Client: The surface my nanobody covers is mostly beta strand, with aromatic and aliphatic side chains set among polar and charged ones. It belongs to an RHS repeat protein from Leptospira, possibly a single domain of it.

Target: MIQNIYNEEKKQIASTKFEYDGKGKLLTRTNVQGEQERKNQLNYGSKSQLQSFTFHVKQNNKWELQKTHELIYK

Starting nanobody: QVQLVESGGGLVRPGGSLRLSCAASGSIFGFYDMGWYRQAPGKQRELVARIYIDDYTDYADSVKGRFTISRDNAKNAVYLQMNSLKPEDTAVYYCNAEPFDPRGPSYWGQGTQVTVSS

Folding the sequences together gives this model.
Amino acid sequence: MIQNIYNEEKKQIASTKFEYDGKGKLLTRTNVQGEQERKNQLNYGSKSQLQSFTFHVKQNNKWELQKTHELIYK
Amino acid sequence: QVQLVESGGGLVRPGGSLRLSCAASGSIFGFYDMGWYRQAPGKQRELVARIYIDDYTDYADSVKGRFTISRDNAKNAVYLQMNSLKPEDTAVYYCNAEPFDPRGPSYWGQGTQVTVSS
């Protein structure tokens, strides 16, 4: 699934791609904004419960991890 | 369910500043990209600024360098700092929450009026 983002002059300024597994769980969101590419990955546990997501930026043709957000369930 | 309430709008002279706030009921951290949109009379609603869940930001060209979007996850709030205001910035400003998974619902606030005039 792809979403395109436009400025007030109707010029496309971003594109977001969503990737799902065969069971319909969201795995990856990839954003392209100008020359920058960013990726967010969702990490699931053994019971398919979302445990964390990781944020990456493409630098020198490689994905570099920027931060991880862990979800805490009470 | 997310409820969004904007505040901070008002009347200001050209060159002035305003700070808009958007308070959210429920957690927006990690599940929503947040945005500010505006709609002037007779015009379509347009994106002003967006802050993604990874804190990356986008701005409309007409506001770059003048407006700054920010988020405080501890307070469950999003802000728009508006500097060097111009009459063409006059509009109703709406807070928006877009789910990380686009198959979920979007949420909108009721809007707050910003008027820039002499």

Consultant: All structures and binding effects here come from modeling, and none has been checked by experiment. Numbering runs sequentially along each chain, without an antibody scheme. Each design builds on the best so far, which we call the template.

Client: What happens with D55Y and Y56R in the binder's CDR2?

Consultant: The pair is predicted to diminish binding sharply. In the template, D55 forms a salt bridge with target K67, while Y56 lies against target Q33, Q36 and R38 and hydrogen-bonds to Q36. The variant cannot be placed reliably, so its contacts are unknown, and neither replacement can be singled out.

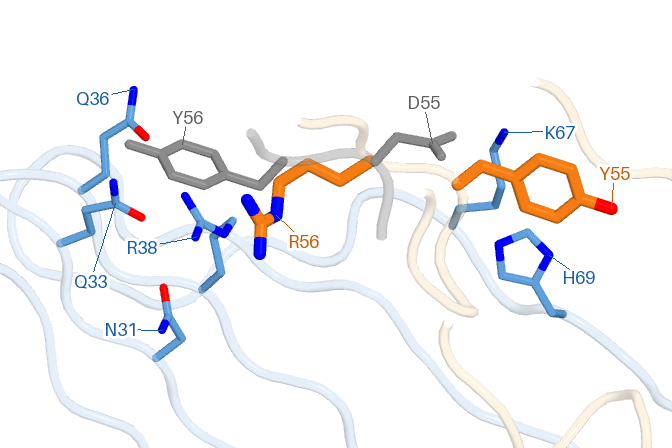
Binder D55Y and Y56R near target Q33, Q36, R38 and K67, with old side chains gray, new ones orange and target residues blue. The close-ups each come from a single predicted structure, whose polar contacts are dashed; the text goes by what most predictions agree on, which may be fewer bonds.

Client: And I28S in CDR1 with F100L in CDR3?

Consultant: This design comes out ahead and becomes the template. Position 28 has no lasting target contact either way. L100 keeps the phenylalanine's contacts with target L26, R29 and L42 but gives up N40. In CDR1, F31 gains target F53 as F29 leaves target H69. The smaller leucine may let the loops settle differently, though the credit could belong to either replacement.

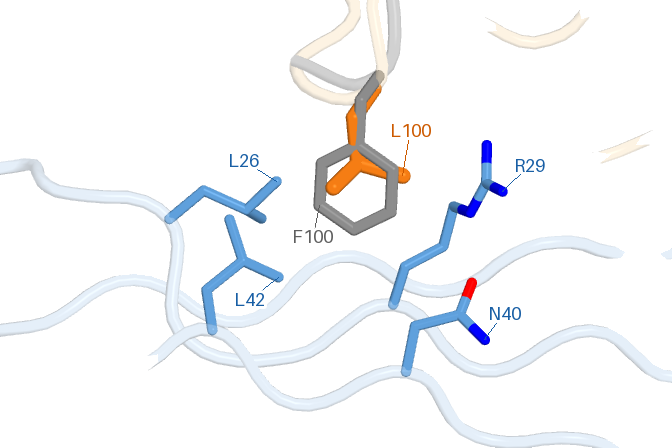
Binder F100L beside target L26, R29, N40 and L42.

Client: What about I53F in CDR2?

Consultant: Predicted binding is weaker. The isoleucine touches target F53 and F55, whereas the new ring keeps target F53 but trades F55 for R29 and N40. Exchanging an aromatic neighbor for polar ones may be unfavorable in this setting.

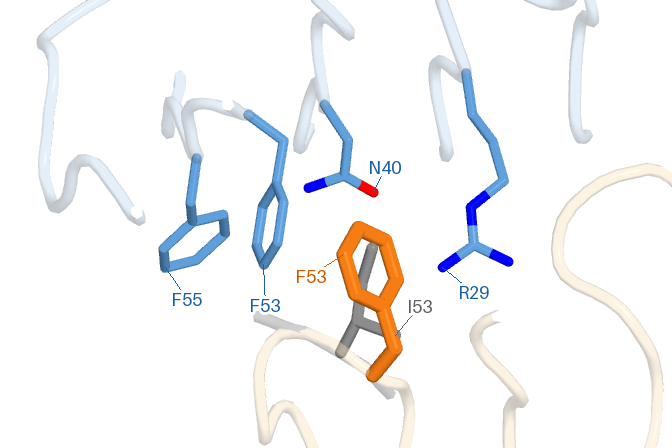
Binder I53F among target R29, N40, F53 and F55.

Client: How does Y56Q fare?

Consultant: It brings a large predicted loss. Glutamine keeps target R38 and reaches F55, but lacks the tyrosine's packing against Q33 and Q36. Binder L100 also comes away from target L26, R29 and L42, suggesting a disturbance that spreads to CDR3.

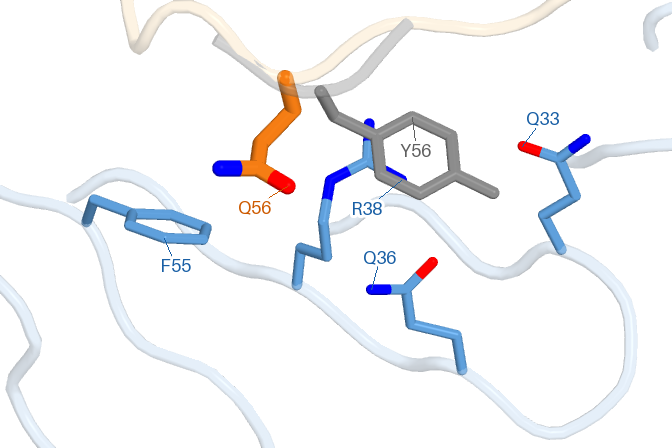
Binder Y56Q with target Q33, Q36, R38 and F55.

Client: Suppose G30L in CDR1 comes with L100M?

Consultant: Predicted binding is about the same, so the template stays. Position 30 only grazes target F53, even as leucine. Methionine retains the partners of L100 and adds target N40, while binder D55 loses its salt bridge.

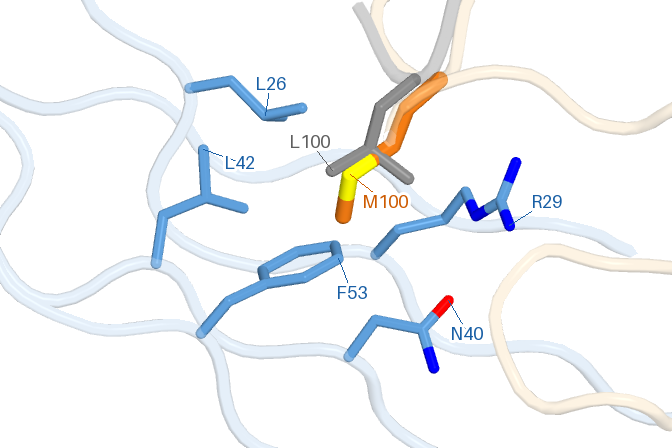
Binder L100M near target L26, R29, N40 and L42.

Client: What does F31W do in CDR1?

Consultant: It comes out roughly level in the prediction and is not kept. Both rings touch target F53 and L71, with tryptophan exchanging L50 for Y73. Binder L100 loses its packing here too, so that loss alone probably cannot explain the Y56Q result.

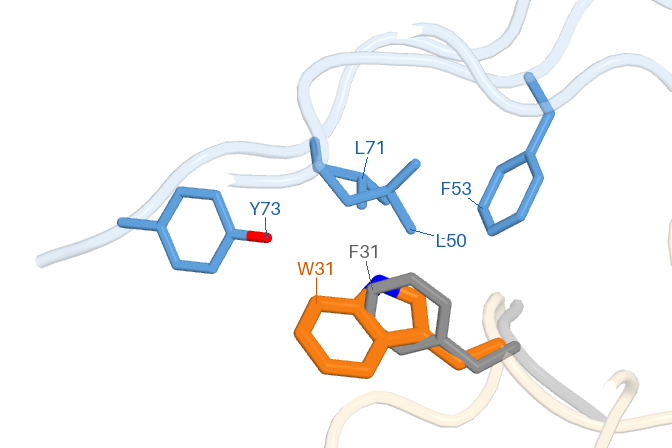
Binder F31W beside target L50, F53, L71 and Y73.

Client: And R103F in CDR3?

Consultant: That is predicted to diminish binding. Arginine rests against target Y20 and hydrogen-bonds to the backbone of target G24. Phenylalanine keeps Y20 and adds target M1, but its ring cannot donate that bond, a plausible cause. Binder L100 also loses target L26 and R29.

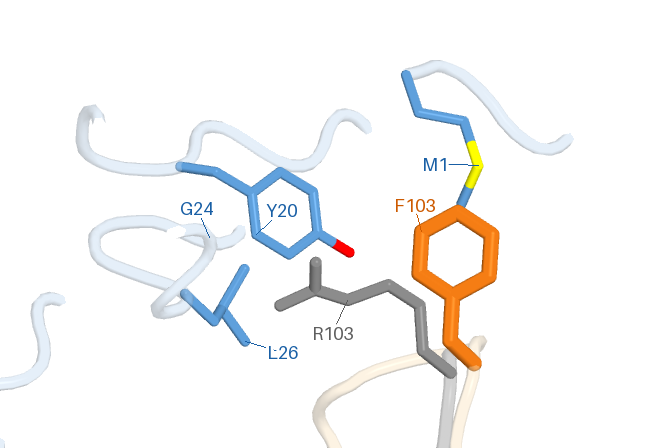
Binder R103F with target M1, Y20, G24 and L26.

Client: What about R103D?

Consultant: Predicted binding is much weaker. The short, acidic side chain makes no persistent target contact, and binder D101 slips off target L26. Losing the Y20 packing as well as the G24 bond may explain why aspartate fares worse than phenylalanine.

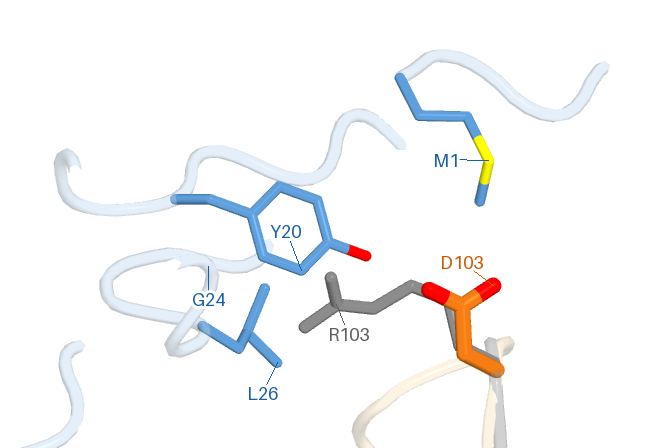
Binder R103D with target M1, Y20, G24 and L26.

Client: Back in CDR2, how does D58L do?

Consultant: It is predicted to boost binding and joins the template. Aspartate hydrogen-bonds to target Q33, while leucine nestles against I5, I13, A14 and Q33, probably burying a nonpolar patch that suits a charge poorly. Binder R50 also reaches target I5, and the backbone of binder T57 hydrogen-bonds to Q33. The gain comes despite some lost contacts, including the D55 salt bridge.

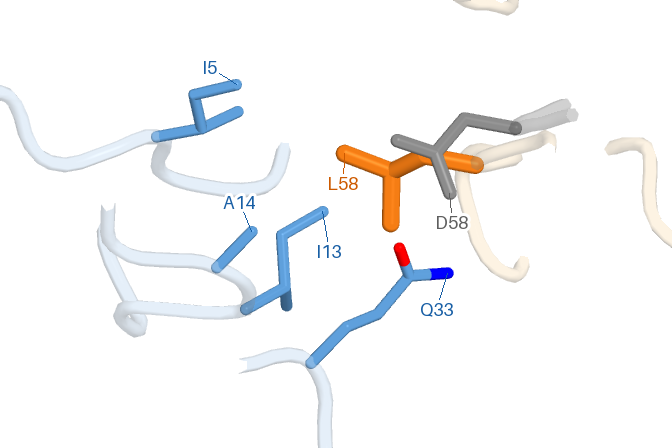
Binder D58L against target I5, I13, A14 and Q33.

Client: What does I53F do on this template?

Consultant: Here it gives a predicted gain and is carried forward. Isoleucine touches target N40, F53 and F55. Phenylalanine drops N40, holds both aromatic partners and adds target H69. The earlier I53F design lacks only D58L, so L58 may position CDR2 in a way that accommodates the ring.

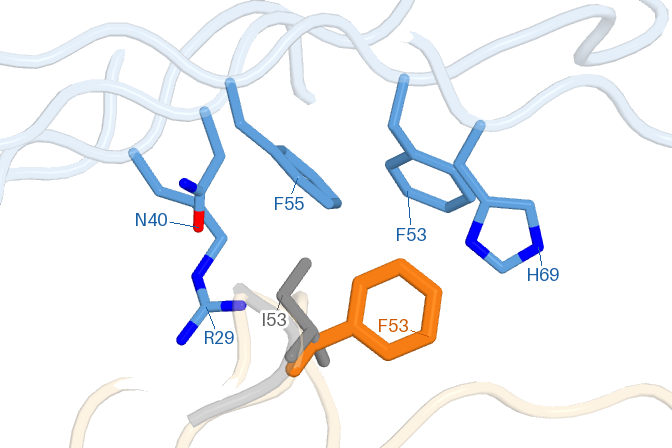
Binder I53F among target R29, N40, F53, F55 and H69.

Client: And F31W in this setting?

Consultant: The prediction hardly moves, and F31 stays. Either ring meets target F53 and L71, so the extra bulk finds no new partner. Binder F53 loses touch with target H69.

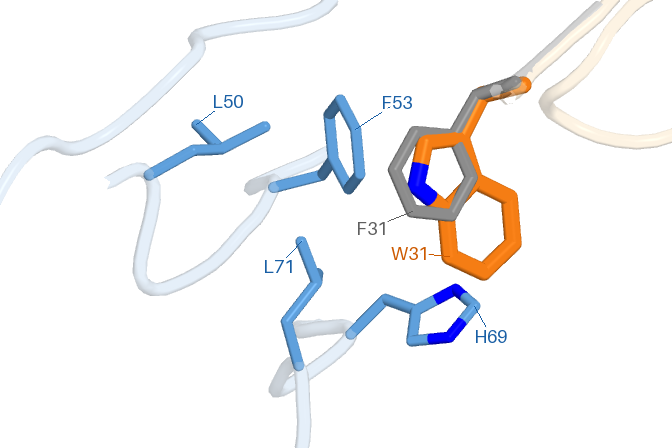
Binder F31W near target L50, F53, H69 and L71.

Client: What if F31W is paired with D55W?

Consultant: That design comes out far behind. W31 exchanges target F53 for Y73, and W55 trades the salt bridge to target K67, present again in this template, for packing against R38, F55 and H56. Binder D54 picks up K67 but stops packing against R38. Since F31W alone is neutral, suspicion falls on D55W.

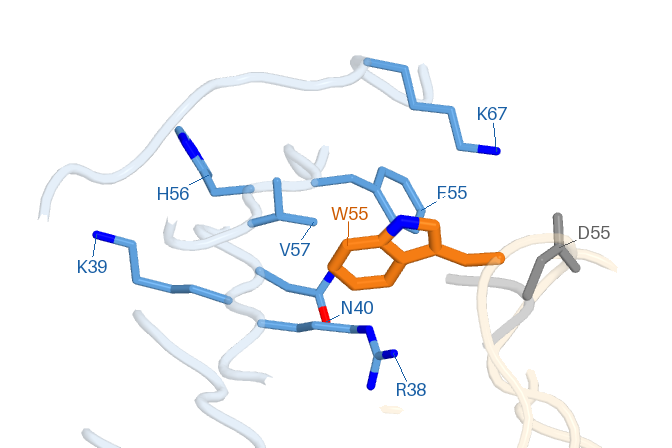
Binder D55W with target R38, F55, H56 and K67.

Client: And D55W alone?

Consultant: The predicted loss is again large. Tryptophan finds no stable partner, and binder F31, F53 and Y56 each lose some packing. Other designs shed the K67 bridge without falling behind, so the bulky ring probably does harm beyond removing the charge.

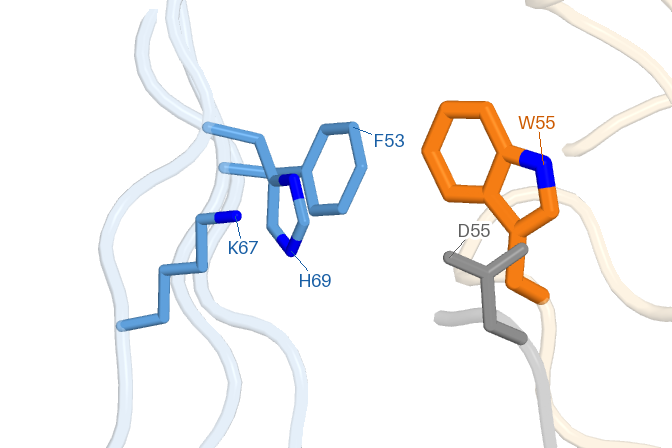
Binder D55W near target F53, K67 and H69.

Client: How does Y56Q behave on the current template?

Consultant: Predicted binding is essentially unchanged, and Y56 stays. Glutamine keeps target R38 and swaps Q36 for F55. Binder Y52 gains target R38, while binder F53 shifts from target F55 and H69 to R29 and N40. With L58 and F53 in place, the binder seems less dependent on Y56.

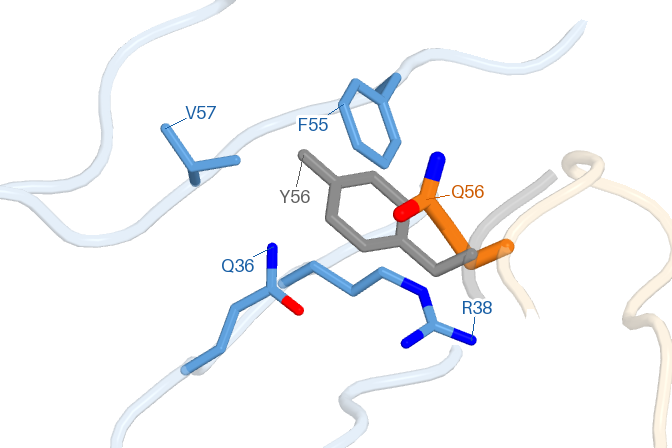
Binder Y56Q beside target Q36, R38, F55 and V57.

Client: What about F53M in the binder?

Consultant: It is predicted to diminish binding greatly. Methionine retains target F53 but loses F55 and H69, and binder D54 no longer hydrogen-bonds to target N40. A flexible chain may brace this loop less well than a ring.

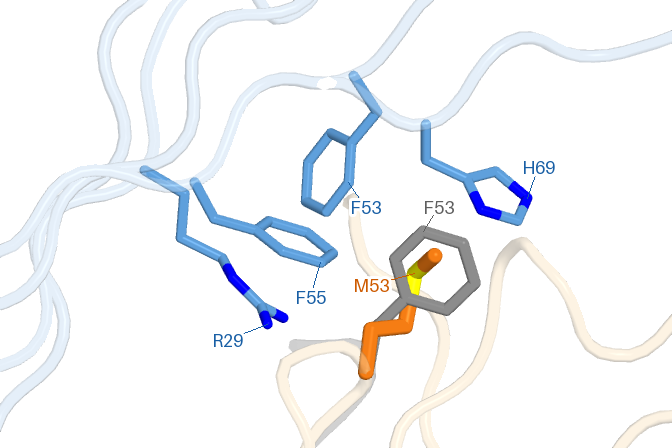
Binder F53M among target R29, F53, F55 and H69.

Client: And F31W together with Y56Q?

Consultant: There is no clear predicted gain or loss, so neither is adopted. W31 keeps target L71 and trades F53 for L50, while Q56 again meets target R38 and F55. Binder F53 once more leaves target F55 for R29 and N40 at no net cost, so that shift cannot fully explain the first I53F result.

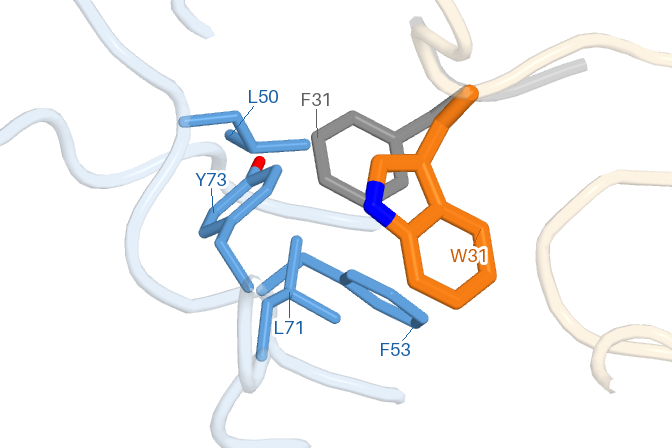
Binder F31W with target L50, F53, L71 and Y73.

Client: What does L58I do?

Consultant: It comes out behind in the prediction. Isoleucine touches only target I5, losing I13, A14 and Q33, and the backbone bond from binder T57 to Q33 disappears. The two side chains are isomers, so shape is the likely cause: isoleucine branches closer to the backbone.

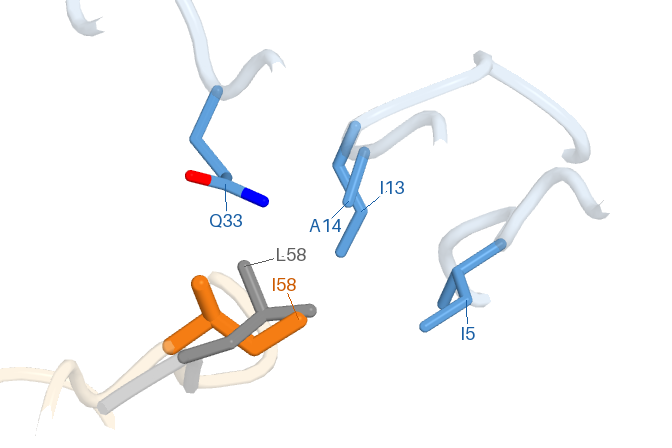
Binder L58I beside target I5, I13, A14 and Q33.

Client: Which design is best overall?

Consultant: The one carrying I28S, I53F, D58L and F100L, whose predicted binding is much stronger than the starting nanobody's. Its interface is modeled with confidence.

Final nanobody: QVQLVESGGGLVRPGGSLRLSCAASGSSFGFYDMGWYRQAPGKQRELVARIYFDDYTLYADSVKGRFTISRDNAKNAVYLQMNSLKPEDTAVYYCNAEPLDPRGPSYWGQGTQVTVSS

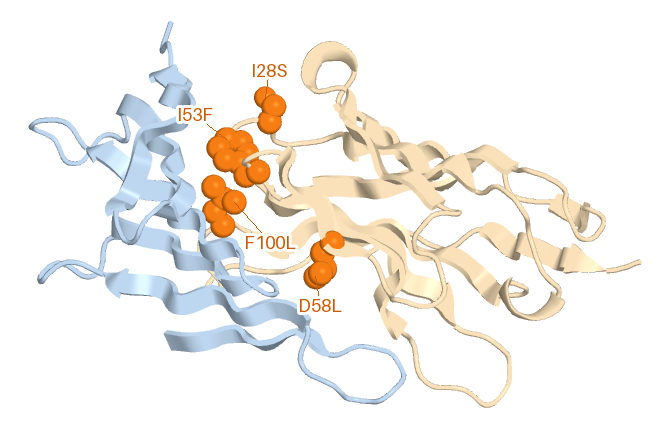
The whole final complex, with the target pale blue, the binder pale orange and side chains that differ from the start as orange spheres.

Client: So what does this target want from a binder?

Consultant: The predictions favor well-fitted nonpolar side chains in CDR2: leucine at 58 over target I5, I13 and A14, and, once that is present, phenylalanine at 53 against target F53, F55 and H69. Around them, the favored design pairs binder D33, D54 and D55 with target R29, R38 and K67, respectively, although only D55 is probed by replacement.

In CDR3, they favor arginine at 103 for target Y20 and the G24 backbone, with the unvaried D101 and P102 also contacting the target. Leucine suits binder position 100, though its own contribution is not isolated. Position 31 accepts phenylalanine or tryptophan beside target L71, and 56 tolerates glutamine only in the template with L58 and F53. The predictions argue against bulky aromatics at 55, methionine at 53, isoleucine or aspartate at 58, and phenylalanine or especially aspartate at 103.